# Fitting a nanobody to a polyketide cyclase

A lone tryptophan stands out in the site this nanobody is designed to bind. It sits on a helix rich in charged side chains, beside a strand, in a polyketide cyclase from Devosiaceae. All structures and binding outcomes here are computed, not measured.

Target sequence: MFPSRTISLVIERPCAEVYAFLADPRTLAQWTEGLLHEPLIALDTWTWTTAHDGQPVVIHFTPPNQHGVLDIRLDLVDLIERHYRVRVFTNGTATELCCTVLQSAGEDDAHFASECEWLRTDLKLLKTFLEARSV

Starting nanobody: EVQLVESGGGVVQPGGSLRLSCAASGFTLSDYNLYWYRQAAGIERELIASILVSGYKIYVKSVKGRFTISRDNSENTMYLQMNSLRAEDTGLYYCATDEANKPTLNEPDHWGQGTLVTVSS

Predicted starting complex, target first:
Amino acid sequence: MFPSRTISLVIERPCAEVYAFLADPRTLAQWTEGLLHEPLIALDTWTWTTAHDGQPVVIHFTPPNQHGVLDIRLDLVDLIERHYRVRVFTNGTATELCCTVLQSAGEDDAHFASECEWLRTDLKLLKTFLEARSV
Amino acid sequence: EVQLVESGGGVVQPGGSLRLSCAASGFTLSDYNLYWYRQAAGIERELIASILVSGYKIYVKSVKGRFTISRDNSENTMYLQMNSLRAEDTGLYYCATDEANKPTLNEPDHWGQGTLVTVSS
């Protein structure tokens, strides 16, 4: 059993709007400052590549679906897979977003805690970015 | 009583610098992730800078390289050094805090009341 963290937030925009934004791989760079620092380059529609701390990363996006699933999987060429299990669903006139991550095999606790804090910050940036769009 | 109080706002010419302070009372900042938000007239507050409990700093693209967030846990205060100020940096600046490992991110645990920064010639 690996340690897990689940982080949730409410985004005060309609769920269809939030889903459409997050389902587009091209939007990831618009709101992430903690997780991704380099330009995204498409390998195919749902598989993209970038660099993280000088190492190549392959990013697998979930294709569009009707279940609010927006999972993102990051593969490092040499090392640790990171899988963000993301769900969005309607909460009144707003959107509930939940993201669960598991500590990877061989990942130390300090590294996992640091990655979770970066994720929290990126999710706060996402909320701010989406709520500021289209007054 | 629990408070965050910003100070250091003012009027400055383009290209100038300001240093904002955010002093906490009634609680200690050391276990908190700390944030600066700004709000231009007619626009929603935007998160612009973060300093995590670990010491990592995160900035939005529009301020990266010009602004520096820092904390001084012994003074229970955080700071925002703003350099190379531009007219678009004009607005109310708010500090905010979240306890580390907080699972729900809907509202900061604490907000300051804001300090006004005006960049004009």
């Amino acid at each position: 059993m690996f340690p897990s963290r689940t982080i949730s937030l409410v985004i005060e925009r309609p769920c269809a709007e939030v889903y459409a934004f997050l389902a587009d791989p091209r939007t990831l760079a618009q709101w992430t400052e903690g997780l991704l620092h380099e330009p995204l380059i498409a390998l195919d529609t749902w598989t993209w590549t970038t660099a993280h701390d000088g190492q190549p990363v392959v990013i697998h996006f979930t294709p569009p679906n009707q279940h609010g699933v927006l999972d993102i999987r990051l593969d490092l060429v040499d090392l640790i897979e990171r899988h963000y299990r993301v769900r969005v669903f309607t909460n009144g006139t707003a959107t509930e977003l939940c993201c669960t991550v598991l500590q990877s095999a061989g990942e130390d606790d300090a590294h996992f805690a640091s990655e979770c804090e970066w994720l929290r910050t990126d999710l706060k940036l996402l909320k701010t970015f989406l709520e500021a769009r289209s007054v | 009583e629990v408070q965050l109080v910003e100070s250091g706002g003012g009027v400055v010419q383009p290209g100038g610098s300001l240093r904002l302070s955010c002093a906490a009372s009634g609680f200690t900042l050391s276990d908190y992730n700390l944030y600066w938000y700004r709000q231009a007239a007619g626009i929603e507050r935007e998160l612009i800078a973060s300093i995590l409990v670990s010491g990592y700093k995160i900035y939005v693209k529009s301020v990266k390289g010009r602004f520096t967030i820092s904390r001084d846990n012994s003074e229970n205060t955080m700071y925002l050094q703003m350099n190379s100020l531009r007219a678009e940096d004009t607005g109310l600046y708010y500090c905010a805090t979240d306890e580390a490992n907080k699972p729900t991110l809907n509202e900061p645990d604490h907000w300051g009341q804001g300090t006004l920064v005006t960049v004009s010639s």

Numbering runs sequentially along each chain, without an antibody scheme. The binder's CDR2 loop covers that tryptophan, target W118, while CDR3 reaches both the helix and the strand. Each variant is built from the working design, the best so far.

## 1. Y59R/D98W/T104H

In CDR3, D98 forms a salt bridge with target K124 and T104 grazes target S8. CDR2's Y59 brushes target E33. This variant is predicted to leave the binder far less able to bind.

No reliable pose emerges. Losing the salt bridge is a plausible cause, though the edits cannot be separated.

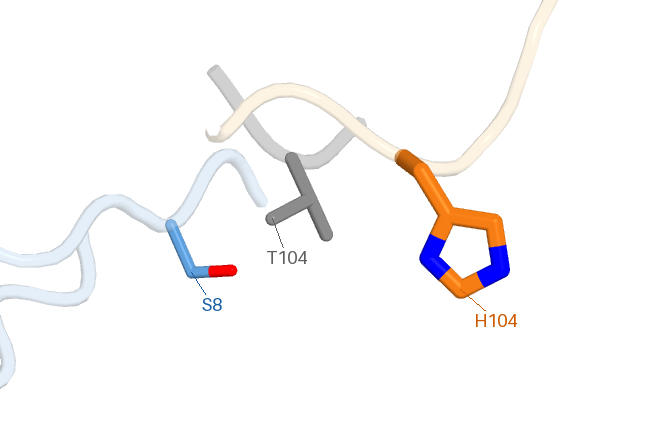
T104H overlaid on the earlier pose near target S8, with the old side chain gray, the new one orange and the target blue. Here and below, any dashes link polar atoms that lie close in one sampled model; the discussion ignores those that don't recur across predictions.

## 2. K57W/I58L

In CDR2, K57 makes no lasting contact, while I58 nestles against target E33, W118 and T121. In the prediction, the pair badly underperforms the working design.

Its placement is uncertain. Leucine branches differently from isoleucine and may fit poorly, or the bulky tryptophan may disturb the loop.

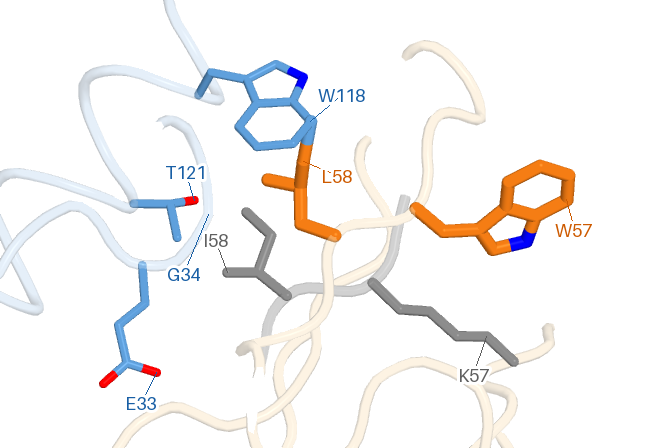
I58L and K57W with target E33, G34, W118 and T121.

## 3. Y35F/N106D

CDR1's Y35 rests against target K124. CDR3's N106 lies against target L9 and V10, hydrogen bonding to the latter's backbone. Computed binding deteriorates sharply.

There is no trustworthy pose to inspect. Both edits remove a side-chain hydrogen bond donor, which could matter where N106 meets the strand.

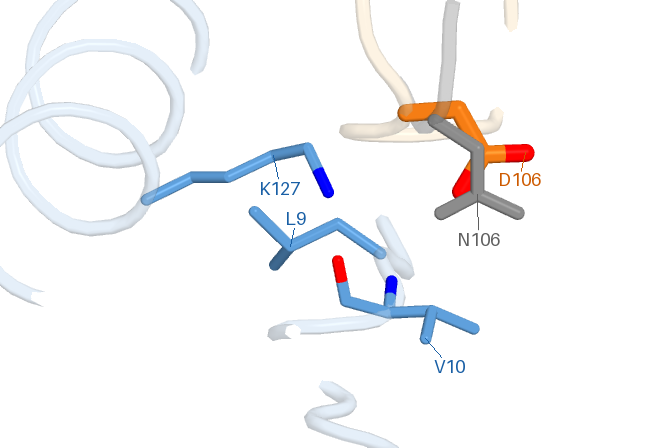
N106D overlaid on the earlier pose, with target L9, V10 and K127.

## 4. I58F/N101H

Binder I58 sits against target E33, W118 and T121, and the backbone of CDR3's N101 hydrogen bonds to target E117. The variant is expected to bind far worse.

Its contacts are unresolved. A phenyl ring may crowd the space that isoleucine fills, although the histidine could also contribute.

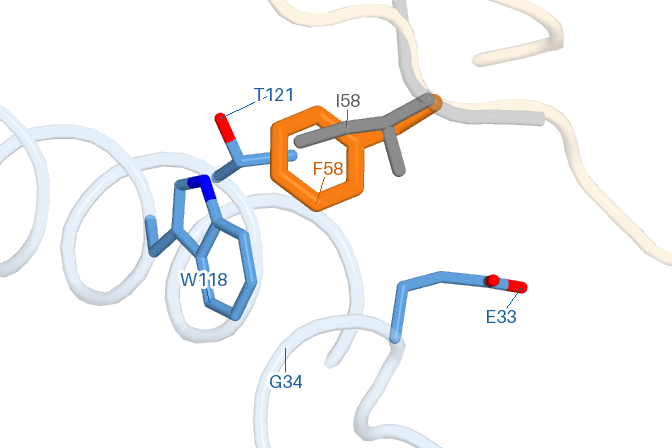
I58F with target E33, G34, W118 and T121.

## 5. I58Y/Y59H/L105Y

Binder I58 and Y59 both reach target E33. CDR3's L105 touches target I7, R120 and K124, and pairs its backbone with target S8. Think of this set as a large predicted downgrade.

No convincing arrangement appears. Two aliphatic side chains become larger, more polar rings, so crowding is a reasonable guess.

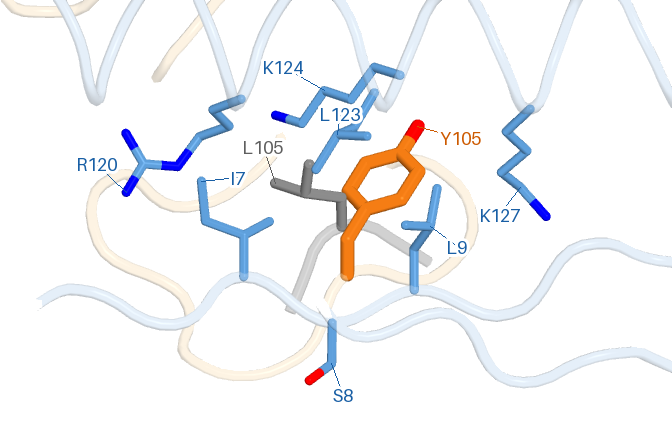
L105Y among target residues including I7, S8, R120 and K124.

## 6. Y56G/N106R

CDR2's Y56 leans on target W118, and binder N106 meets the target strand at L9 and V10. These edits are predicted to leave the nanobody less able to bind.

The pose is again uncertain. Glycine gives up a ring beside the tryptophan, and arginine may be too long to reproduce asparagine's hydrogen bond.

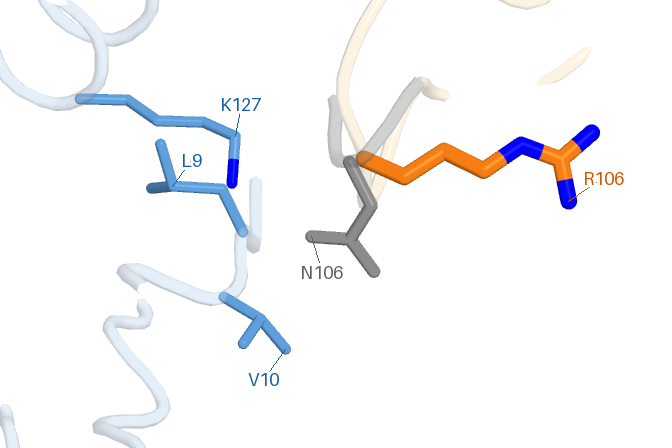
N106R overlaid on the earlier pose, with target L9, V10 and K127.

## 7. P103D

CDR3's P103 shares a backbone hydrogen bond with target S8. The variant outperforms the working design in predicted binding and takes its place.

D103 keeps that bond, settles against target T6 and I7, and forms salt bridges with target R5 and R120. The backbone of binder N101 also gains a hydrogen bond to target R5. The carboxylate probably helps by engaging arginines from both strand and helix.

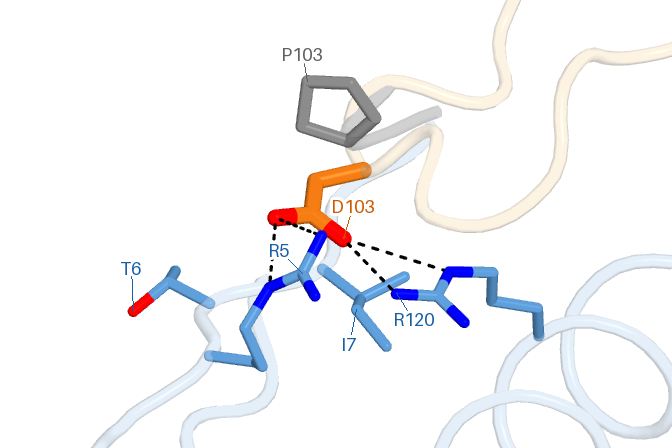
P103D with target R5, T6, I7 and R120.

## 8. D103E/L105K

Binder D103 bridges target R5 and R120, while L105 lies against target I7 and R120. Modelled binding deteriorates after these edits.

E103 retains only the salt bridge to target R5, and K105 merely skims target S8, V10 and E96. Both lose their backbone bonds to target S8. Other contacts shift too, with binder D98 gaining a salt bridge to target R120. The longer side chains may pull CDR3 out of alignment with the strand.

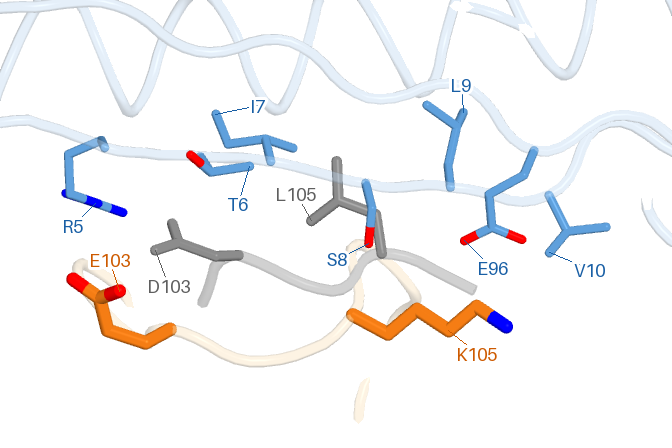
D103E and L105K with target R5 through V10 and E96.

## 9. K102Q/D103P/T104D

In CDR3, K102 bonds through its backbone to target R120, D103 holds both target arginines, and T104 grazes target S8. The variant is predicted to bind far worse.

It has no dependable pose. Restoring proline removes the aspartate's salt bridges, which likely explains part of the loss, but the flanking edits may add to it.

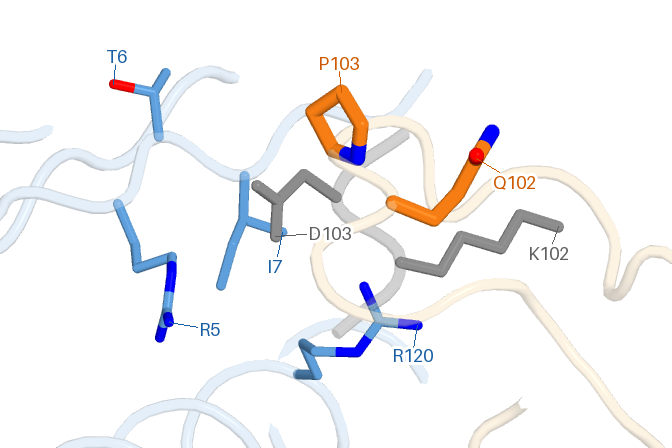
D103P and K102Q with target R5, T6, I7 and R120.

## 10. S50Q/Y59K/L105R

CDR2's S50 and Y59 lightly touch target T121 and E33, respectively. Binder L105 rests on target I7 and R120. Think of this trio as a major downgrade to computed binding.

The contacts cannot be read with confidence. One possibility is that arginine at binder position 105 is repelled by target R120 and K124.

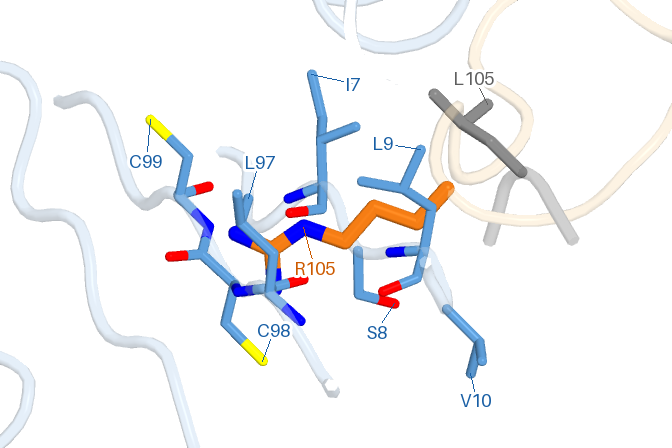
L105R overlaid on the earlier pose, with target I7 through V10 and L97 through C99.

## 11. S50L/Y56H

Binder S50 just reaches target T121, and Y56 lies against target W118. The variant is expected to leave the binder better able to bind, and both edits carry forward.

H56 keeps a ring against the tryptophan. L50 brushes target T121 and L125, while the binder's framework residue L47 loses its contact with the latter. These small shifts do not explain the gain.

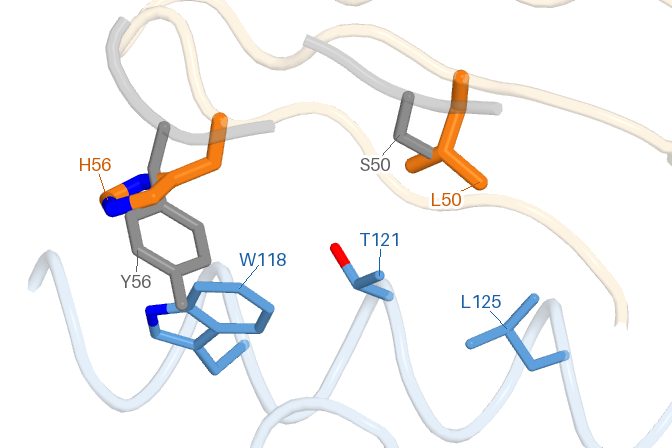
Y56H and S50L with target W118, T121 and L125.

## 12. N106L

Binder N106 contacts target L9 and V10 and hydrogen bonds to the strand's backbone. In the prediction, this edit falls far short of the working design.

No credible pose remains. Leucine is similar in size, but its side chain cannot hydrogen bond, suggesting that the amide matters. That also fits the losses in variants carrying aspartate or arginine here.

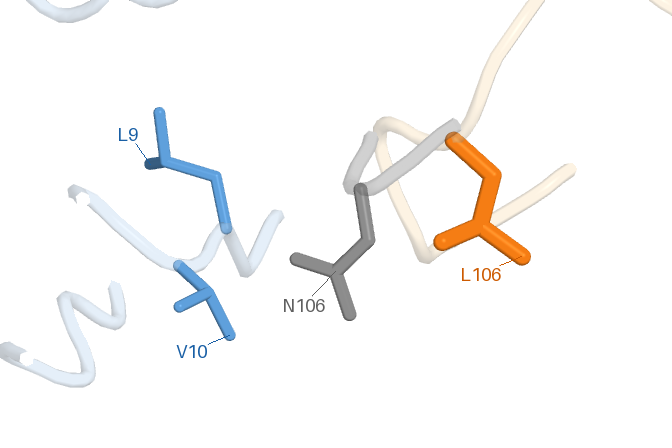
N106L with target L9 and V10.

## 13. L50S/S54D/Y59F

In CDR2, L50 skims target T121 and L125, S54 has no consistent partner, and Y59 grazes target E33. Predicted binding improves, making this the working design, with serine back at position 50.

D54 hydrogen bonds to target S114, while S50 and F59 stay peripheral. Binder L47, L52 and K61 pick up contacts with target L125, W118 and E33, respectively. Binder I58 loses its contact with target W118, as does D103 with target I7. The new hydrogen bond may help, but no edit can be credited alone.

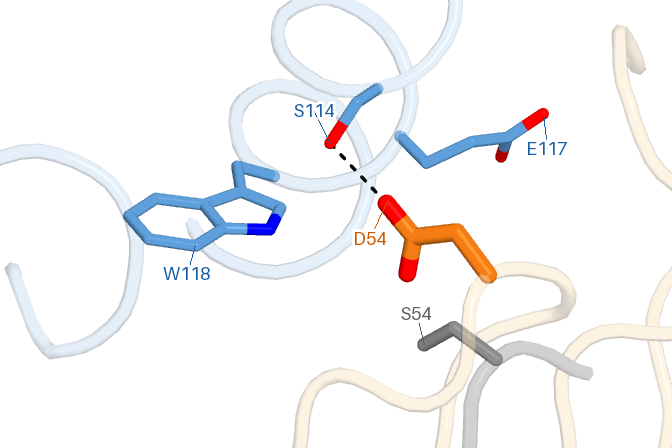
S54D with target S114, E117 and W118.

## 14. L52N/F59L/L105W

CDR2's L52 covers target E117 and W118, and F59 brushes target E33. Binder L105 sits against target I7 and R120. The variant is computed to bind far worse.

Its pose is unresolved. Asparagine may weaken the nonpolar contact with the helix, and tryptophan may be too large for position 105.

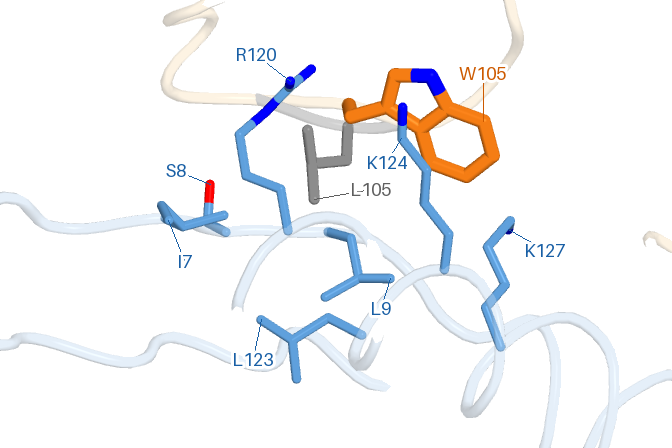
L105W among target residues including I7, L9, R120 and K124.

## 15. L105D

Binder L105 touches target I7 and R120 and pairs with the backbone of target S8. Think of this edit as a predicted downgrade.

D105 keeps the backbone bond and forms salt bridges with target R120 and K124. However, it gives up target I7, and amid other CDR3 shifts, binder D103 loses its bridge to target R120 while binder D98 gains one. The new charge pairs apparently fail to repay the lost packing and the rearrangement.

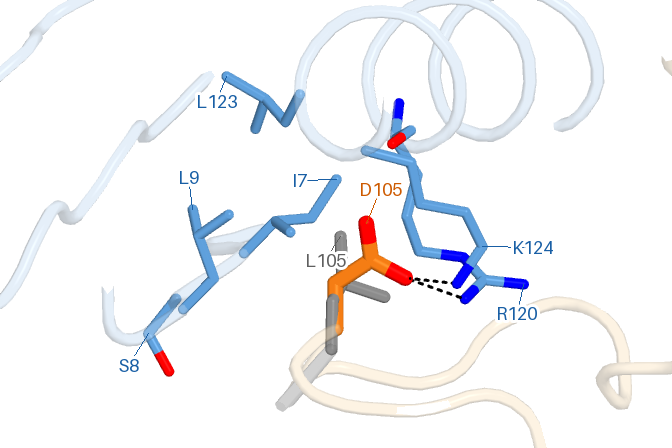
L105D among target residues including I7, S8, R120 and K124.

## What this target wants

The best design is variant 13, which differs from the start by S54D/Y56H/Y59F/P103D. It is predicted to bind far better than the start, with moderate confidence in its modelled interface.

Final sequence: EVQLVESGGGVVQPGGSLRLSCAASGFTLSDYNLYWYRQAAGIERELIASILVDGHKIFVKSVKGRFTISRDNSENTMYLQMNSLRAEDTGLYYCATDEANKDTLNEPDHWGQGTLVTVSS

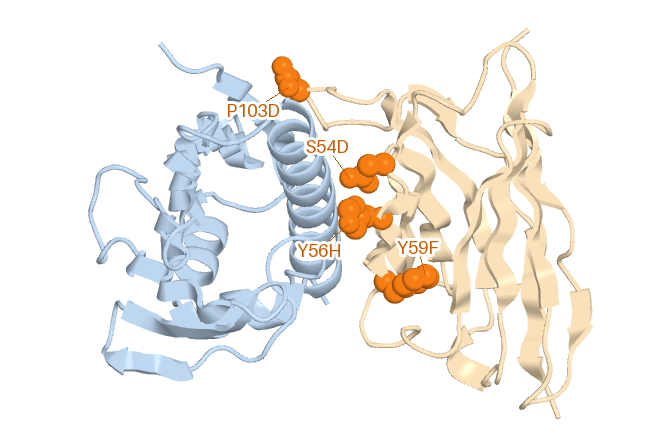
The final complex, with the target pale blue, the binder pale orange and side chains that differ from the start as orange spheres.

Along the target strand, the predictions favor a CDR3 that pairs backbone to backbone and offers aspartate at 103 for the two arginines, leucine at 105 for packing, and asparagine at 106 for hydrogen bonding. Single edits support all three choices.

Along the helix, the evidence comes from combined edits and is less certain. The favored binder places L52 and the ring of H56 against target W118, I58 against target T121, D54 beside target S114, and D98 opposite target K124.

The predictions argue against trading away the amide at binder position 106, putting charge or a large ring at 105, and probably reshaping I58. An added salt bridge can look attractive here and still cost more than it brings.